# A minibinder against YggL, change by change

A glycine, the first of three in a row, marks this site on the bacterial 50S ribosome-binding protein YggL. With no side chain, it leaves its backbone open to a partner. Nearby lie hydrophobic strand residues and a helix rich in acids.

Target sequence: MLKTLEIHNKKKRLRKKLYLGEFAIYGFEFNCKVNTNTEEELDKFLDDIIDLVERRALVVAGGGEPENFDMFVCSSYRYGSVTEEDRNAFAKWLSNHSLVSEMTISELVDVNYGI

Starting binder, 94 residues: SEEEEEEEESEEDLSEEEQELLAIERKMKIQGKMARRQVKRLMKTFPVEEIEEILEMMFSYFFNMRVPEKLKEIVLELMNEMYEEILELIYANQ

Backbone model:
């Protein structure tokens, strides 16, 4: 009993440290073209994305140029995960944005092993 | 400066490798801008150690997924400079 519990706890701690099994965390990628004419329009678009991720306790990485933006979204919390609801909100936001065209968005992927 | 003159001279006067590096630098500037803006917001609610982890993830994603293997050595030096500037912002507000 105690020996088995100790082994189980060590395996669980290792799974958590490595983000495996029940500790896997998910994010998604998106790609788009942003049709901006000025630096101010680009800056506003970037701030709008940052506002969206902050409201959902998420962060965004990546960048690009207006012709080809590539971004990765994941949770701001070490063990947090993006949900399908989060992904759908982003897809809706991007598809409704007047400056955005040619948008694609991935399915949820493992942050550590799936990208 | 000389970098401004190179930009004015157009990419057609540069080697293929130099043209790729300039394109990566332009993309990296956007990454850095987004990282700085998010860090400023995260500092309101997150401890420094967690912000550093997020920043490392952001730069690792760009480096691993958006920088061609042949340019990684050169780009790493540039990214480290940008990374250190953002760390200074974090620690200046301690």
């Amino acid at each position: 009993m105690l020996k088995t519990l100790e082994i189980h706890n060590k395996k669980k701690r290792l799974r958590k440290k490595l983000y495996l099994g029940e500790f896997a965390i998910y994010g998604f990628e998106f790609n788009c073209k942003v049709n901006t004419n000025t630096e101010e329009e680009l800056d506003k678009f970037l701030d709008d994305i940052i506002d969206l991720v902050e409201r959902r306790a998420l962060v965004v990485a990546g960048g690009g140029e207006p012709e080809n933006f590539d971004m990765f979204v994941c949770s701001s919390y070490r063990y947090g995960s993006v949900t399908e609801e989060d992904r759908n909100a982003f897809a809706k936001w991007l598809s409704n944005h007047s400056l955005v065209s040619e948008m694609t968005i991935s399915e949820l992927v493992d942050v550590n092993y799936g990208i | 400066s000389e970098e401004e003159e190179e930009e004015e001279e157009s990419e057609e006067d540069l080697s293929e490798e130099e043209q790729e590096l300039l394109a990566i630098e332009r993309k990296m500037k956007i990454q850095g801008k987004m990282a700085r803006r998010q860090v400023k917001r995260l500092m309101k609610t997150f401890p420094v150690e967690e912000i550093e982890e997020i920043l490392e993830m952001m730069f690792s994603y760009f480096f691993n997924m958006r920088v061609p293997e042949k340019l990684k050595e050169i780009v790493l030096e540039l990214m480290n400079e940008m990374y250190e500037e953002i760390l200074e912002l974090i620690y200046a507000n301690q």

That glycine is the target's G62, and the binder faced the site with two helices and a loop. All structures and binding effects here were computational predictions, with no experimental measurements behind them. Each design was made from, and compared with, the best so far, called the working design. Changes always refer to binder residues.

## Design 1: D13E and K27S

In the binder's first helix, D13 had no steady target contact, while K27 lay against the target's G64 and E65. The design ranked higher and became the working design.

E13 also made no lasting contact, but S27 stayed against G64 and hydrogen-bonded to its backbone. A short polar side chain may suit this exposed loop, although the two changes were not separated.

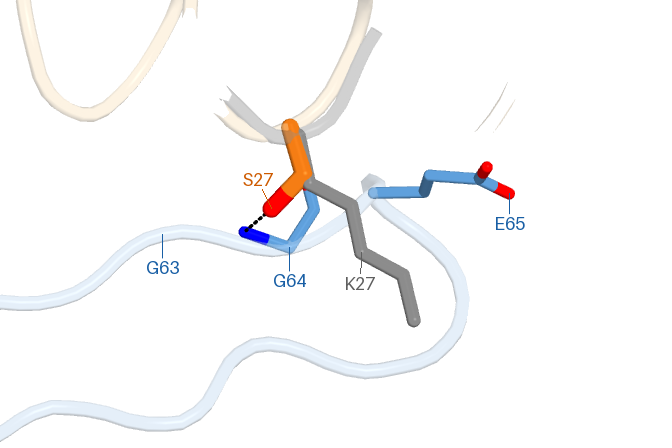
K27S beside target G63, G64 and E65, with the old side chain gray, the new one orange and target residues blue. Only one of the repeated predictions is pictured each time, with dashes for its possible hydrogen bonds; only those that persist from model to model count as bonds in the text.

## Design 2: M34W and Q38V

Also in the first helix, M34 nestled among the target's L46, I50, V60 and M71. Q38 touched I50 and hydrogen-bonded to the V60 backbone. Replacing them brought a large predicted loss, and neither change was kept.

No reliable binding arrangement emerged, so new contacts could not be read. Tryptophan may be too bulky here, and valine's side chain cannot form hydrogen bonds.

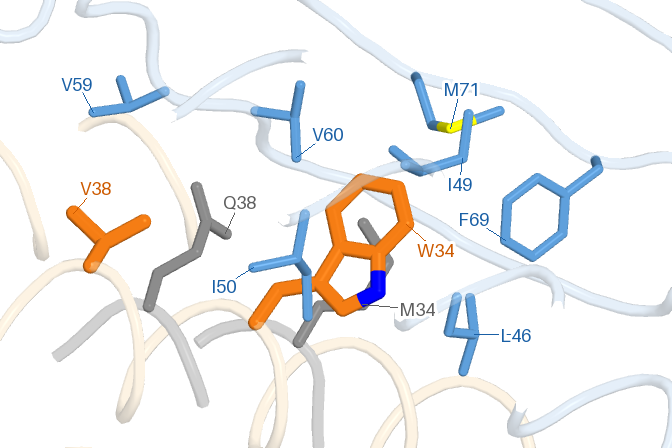
M34W and Q38V near target L46, I50, V60 and M71.

## Design 3: F46L and E50L

The binder's loop residue F46 rested on target S76 and Y77, and E50, in the second helix, grazed target R78. This pair ranked lower and was dropped.

The leucine at 50 leaned on R78, but the one at 46 only brushed S76 and lost Y77. An aromatic ring probably covers this loop better, though removing an acid near R78 could also have mattered.

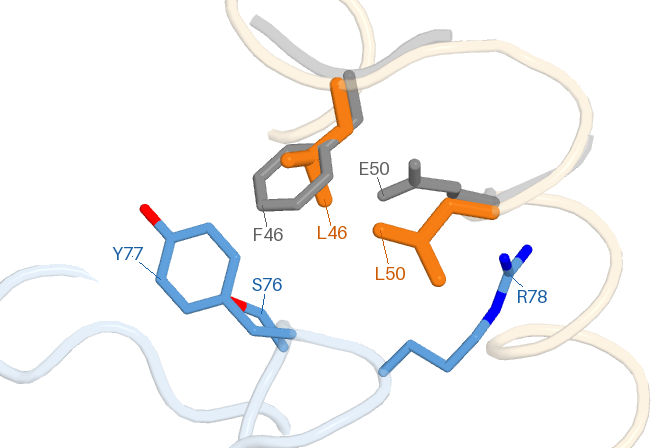
F46L and E50L with target S76, Y77 and R78.

## Design 4: I30V and R66Q

I30, in the first helix, touched the target's L46 and F69. R66, in the second, formed a salt bridge with target D70. Predicted binding was improved, and both changes entered the working design.

V30 kept the same hydrophobic partners. Q66 lay against G62 and hydrogen-bonded to the backbone of G63 and D70. Elsewhere, binder F62 reached G63 and M65 reached I115, while some contacts of binder Q31, M57 and Y61 lapsed. An amide plausibly suits the bare glycine backbone, but valine may share the credit.

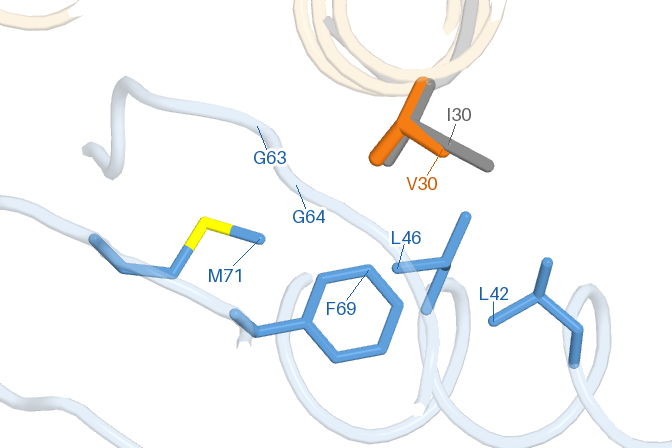
I30V near target L46, F69 and M71.

## Design 5: K33G and R37W

These first-helix residues faced the target's acidic helix. K33 paired with D43, while R37 paired with D43 and D47 and lay along I50. The design ranked far lower and was discarded.

The binder docked differently, with W37 hydrogen-bonded to target E29 and lying against G62, D70, M71 and F72. G33 scarcely reached target V111 and I115. Lost charge, added bulk and glycine's tendency to loosen helices could all have contributed.

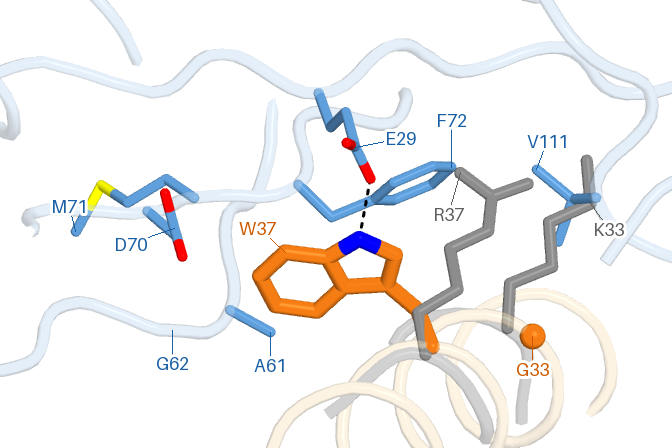
R37W and K33G near target E29, G62, F72 and V111, with the old binder laid onto the new pose.

## Design 6: I54P and Q66A

In the second helix, I54 touched target V59 and S76, and Q66 held the backbone of G63 and D70. Together the changes were predicted to be harmful, so the working design stood.

P54 retained V59 but lost S76, and A66 made no steady contact. Proline tends to disrupt helices and alanine cannot replace an amide's hydrogen bonds, so either could explain the result.

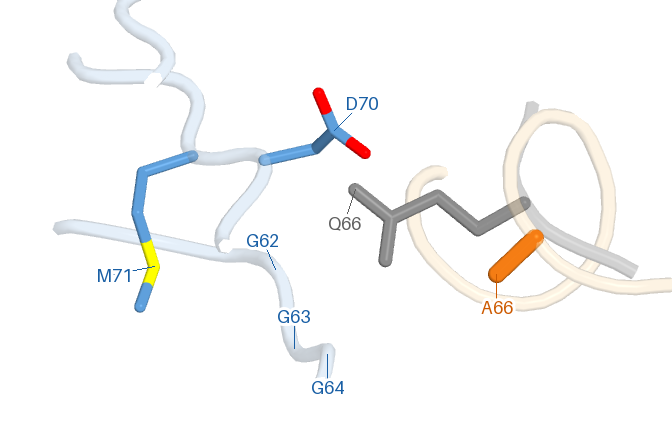
Q66A beside target G62, G63 and D70.

## Design 7: M58F and Y61M

M58, in the second helix, covered target V59 and A61. Nearby Y61 hydrogen-bonded to target E29 and touched A61, G62, F72 and I115. Predicted binding was sharply reduced, and the pair was set aside.

F58 added contact with V60, but M61 kept only F72 and I115. Binder F62 and Q66 also lost contacts with the glycines. Tyrosine's ring and hydroxyl were probably missed, though crowding by F58 remained possible.

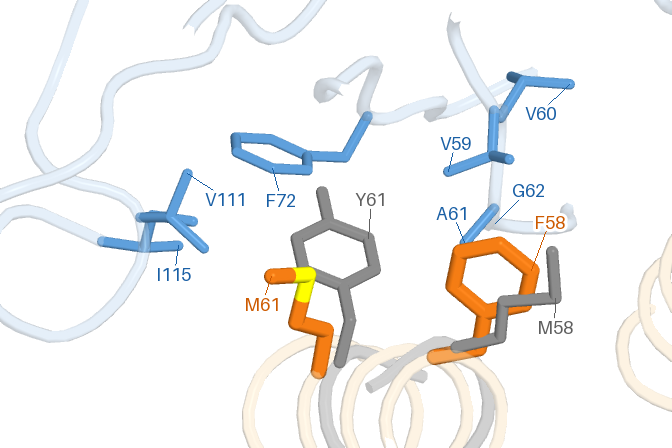
Y61M and M58F among target V59, A61, G62, F72 and I115.

## Design 8: E18Q and R37K

E18, in the first helix, had no regular partner on the target, whereas R37 bridged to D43 and D47. The changes were predicted to be harmless but offered no gain, and were not adopted.

Q18 likewise found no partner. K37 preserved the salt bridges and the contact with I50, suggesting that lysine can stand in for arginine here.

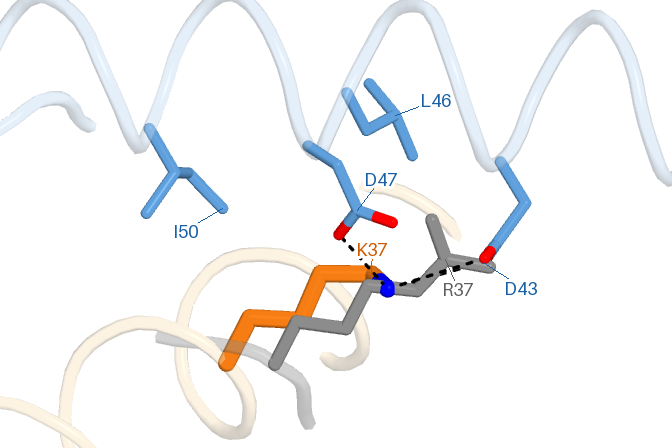
R37K facing target D43, D47 and I50.

## Design 9: L42T and F62Q

L42, in the first helix, sat on target V59, and F62, in the second, lay over target G62 and G63. A large predicted loss followed, leaving the working design in place.

The binder shifted to another pose, in which T42 had no steady contact and Q62 only skimmed V60. Both changes made hydrophobic positions polar, presumably weakening the packing that positioned the helices.

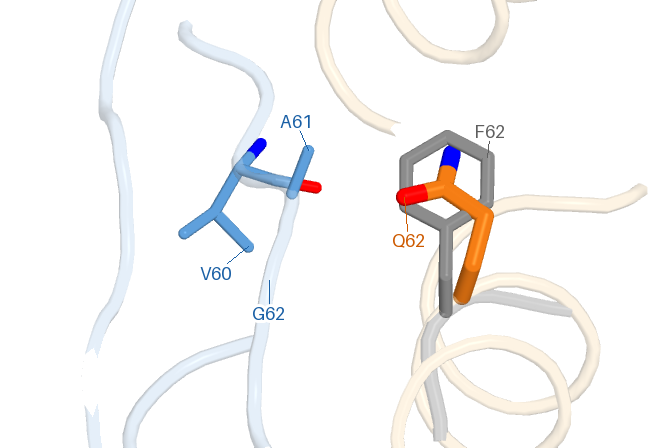
F62Q near target V60, A61 and G62, with the old binder laid onto the new pose.

## Design 10: M34L and R37K

M34 filled the patch formed by target L46, I50, V60 and M71, next to R37 and its salt bridges. Predicted binding was essentially unchanged, and neither change was carried forward.

L34 kept that patch except for V60, and K37 again paired with D43 and D47. A medium-sized hydrophobic side chain therefore seemed sufficient at 34.

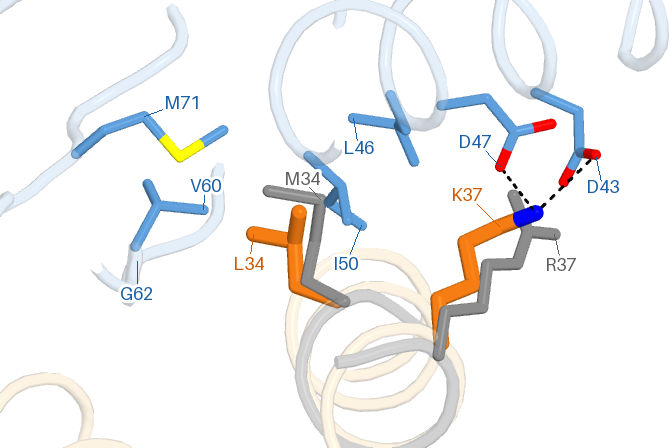
M34L and R37K with target D43, L46, D47, I50 and M71.

## Design 11: R37Y and M57Y

R37 engaged the target's D43, D47 and I50, while M57, in the second helix, touched target C74. This design ranked much lower and was not kept.

In an altered pose, Y37 lay on I50 and V60 and hydrogen-bonded to the V60 backbone, while Y57 found no steady partner. Both designs with an aromatic residue at 37 had now docked differently, hinting that bulk fits poorly there, though each carried a second change.

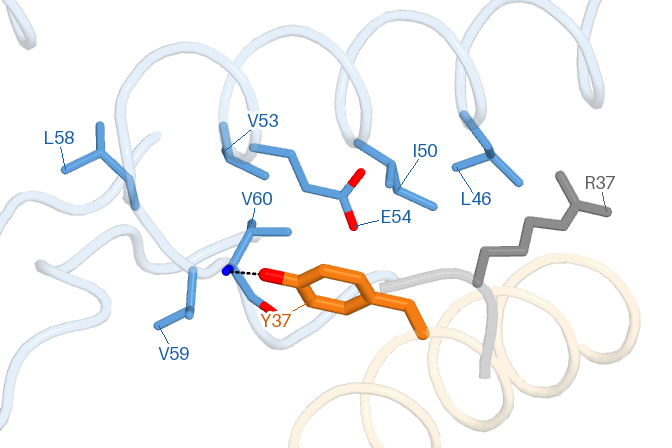
R37Y near target I50, V59 and V60.

## Design 12: R26A and Q38N

In the first helix, R26 formed a salt bridge with target E65, and Q38 touched I50 and V60 while bonding to the V60 backbone. The pair was predicted to be very harmful and was dropped.

A26 lost the salt bridge. N38 kept the hydrogen bond, but its packing moved to V59. The missing charge, the shorter reach or both may have been responsible; preserving that hydrogen bond was not enough.

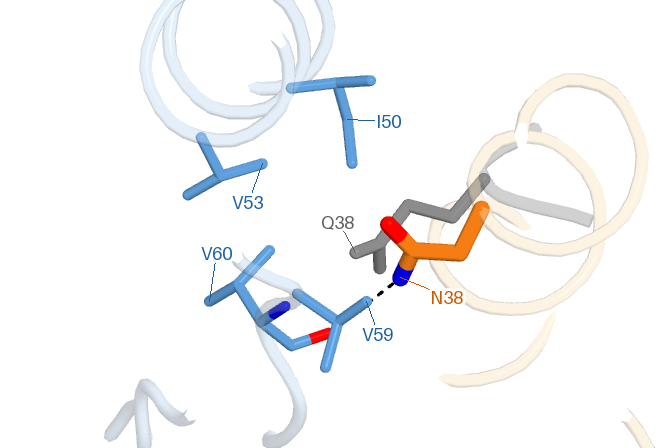
Q38N beside target I50, V59 and V60.

## Design 13: S27K and M58L

S27 hydrogen-bonded to the target's G64 backbone, and M58 lay on target V59 and A61. Predicted binding was reduced, so both residues stayed as they were.

The restored K27 touched G64 without the hydrogen bond, while L58 kept methionine's partners. A new salt bridge from binder K29 to target E39 did not rescue the design. Alongside Design 1, this pointed toward serine at 27, without clearing leucine at 58.

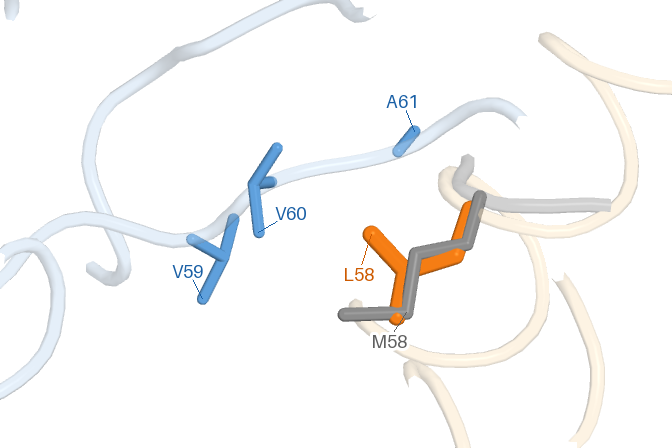
M58L over target V59, V60 and A61.

## Design 14: Y61Q and Q66F

Y61 linked target E29 with A61, G62, F72 and I115, and Q66 bonded to the backbone of G63 and D70. The result was a large predicted loss, and the working design was retained.

Q61 touched F72 and hydrogen-bonded to the target's V111 backbone, but lost tyrosine's other partners. F66 covered G62, G63 and D70 without hydrogen bonding. Ring and amide apparently could not trade places.

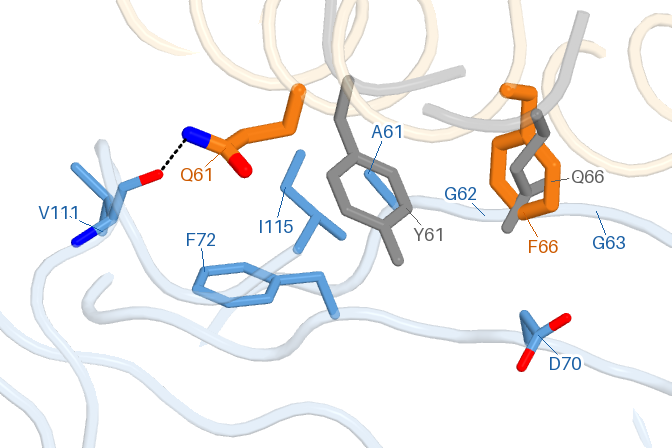
Y61Q and Q66F among target G62, G63, D70, F72 and V111.

## Design 15: L42D and F46Y

Binder L42 rested on target V59, and binder F46 on target S76 and Y77. The design ranked far lower and was discarded.

The modelled complex was too uncertain to assign contacts. Placing a charge against valine seemed a likelier cause than adding a hydroxyl to the ring, consistent with the earlier design containing L42T.

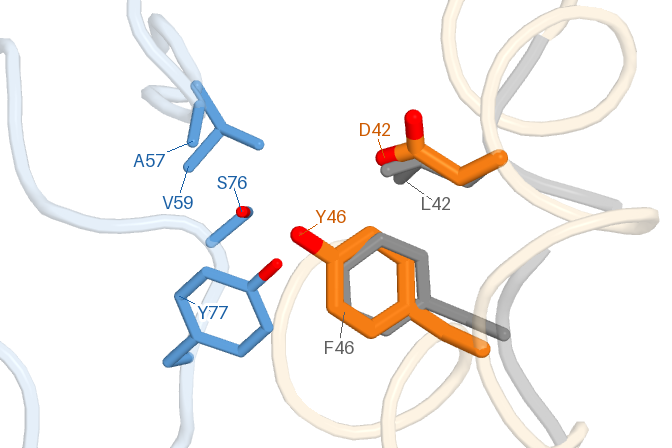
F46Y and L42D near target V59, S76 and Y77, with the variant laid onto the earlier design's pose.

## Design 16: R37S and E53Y

R37 paired with target D43 and D47, and E53, in the second helix, with target R78. Predicted binding was about the same, and the changes were not adopted.

S37 merely grazed I50. Y53 hydrogen-bonded to target Y19 and lay against Y19 and R78, while binder E50 took over the salt bridge to R78. Either the charge at 37 was dispensable or these new contacts offset its loss.

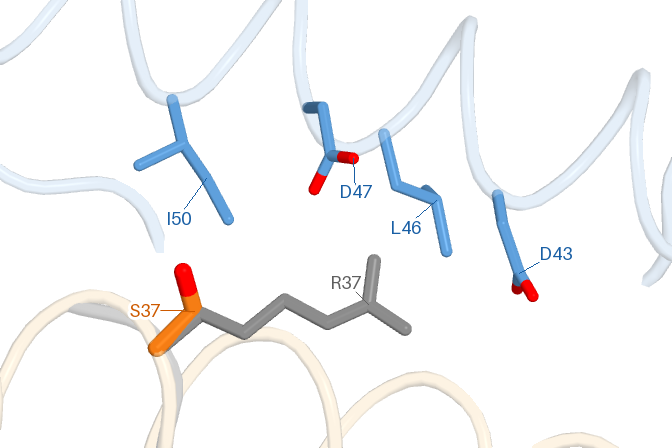
R37S opposite target D43, D47 and I50.

## The final design

Design 4 was the best overall, carrying D13E, K27S, I30V and R66Q. It ranked higher than the start, and its interface was predicted with confidence.

Final sequence: SEEEEEEEESEEELSEEEQELLAIERSMKVQGKMARRQVKRLMKTFPVEEIEEILEMMFSYFFNMQVPEKLKEIVLELMNEMYEEILELIYANQ

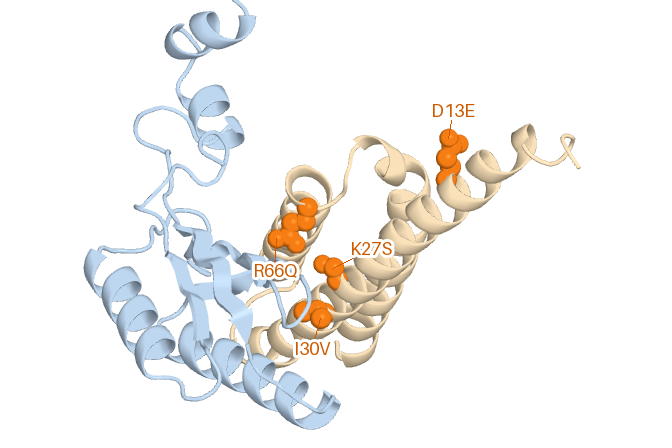
The final complex, with the target pale blue, the binder pale orange and side chains differing from the start as orange spheres.

## What YggL wants from a binder

Because changes came in pairs, individual preferences remain inferences. Along the target's glycine loop, the predictions favor binder side chains that hydrogen-bond to backbone, serine at 27 and glutamine at 66, with phenylalanine at 62 as cover. They also favor tyrosine at 61, spanning target E29, G62 and F72.

For hydrophobic packing, they favor binder valine at 30, methionine or leucine at 34, leucine at 42, phenylalanine at 46, isoleucine at 54 and methionine at 57 and 58. Glutamine at 38 reaches both target I50 and the V60 backbone. Positive charges at binder 26, 33 and the untested 41 complement the target's acids, while 37 accepted lysine, or serine alongside E53Y.

The predictions argue against bulky aromatics at binder 34 and 37, polar residues at 42 and 62, removing the ring at 61, and glycine or proline at the helical positions 33 and 54.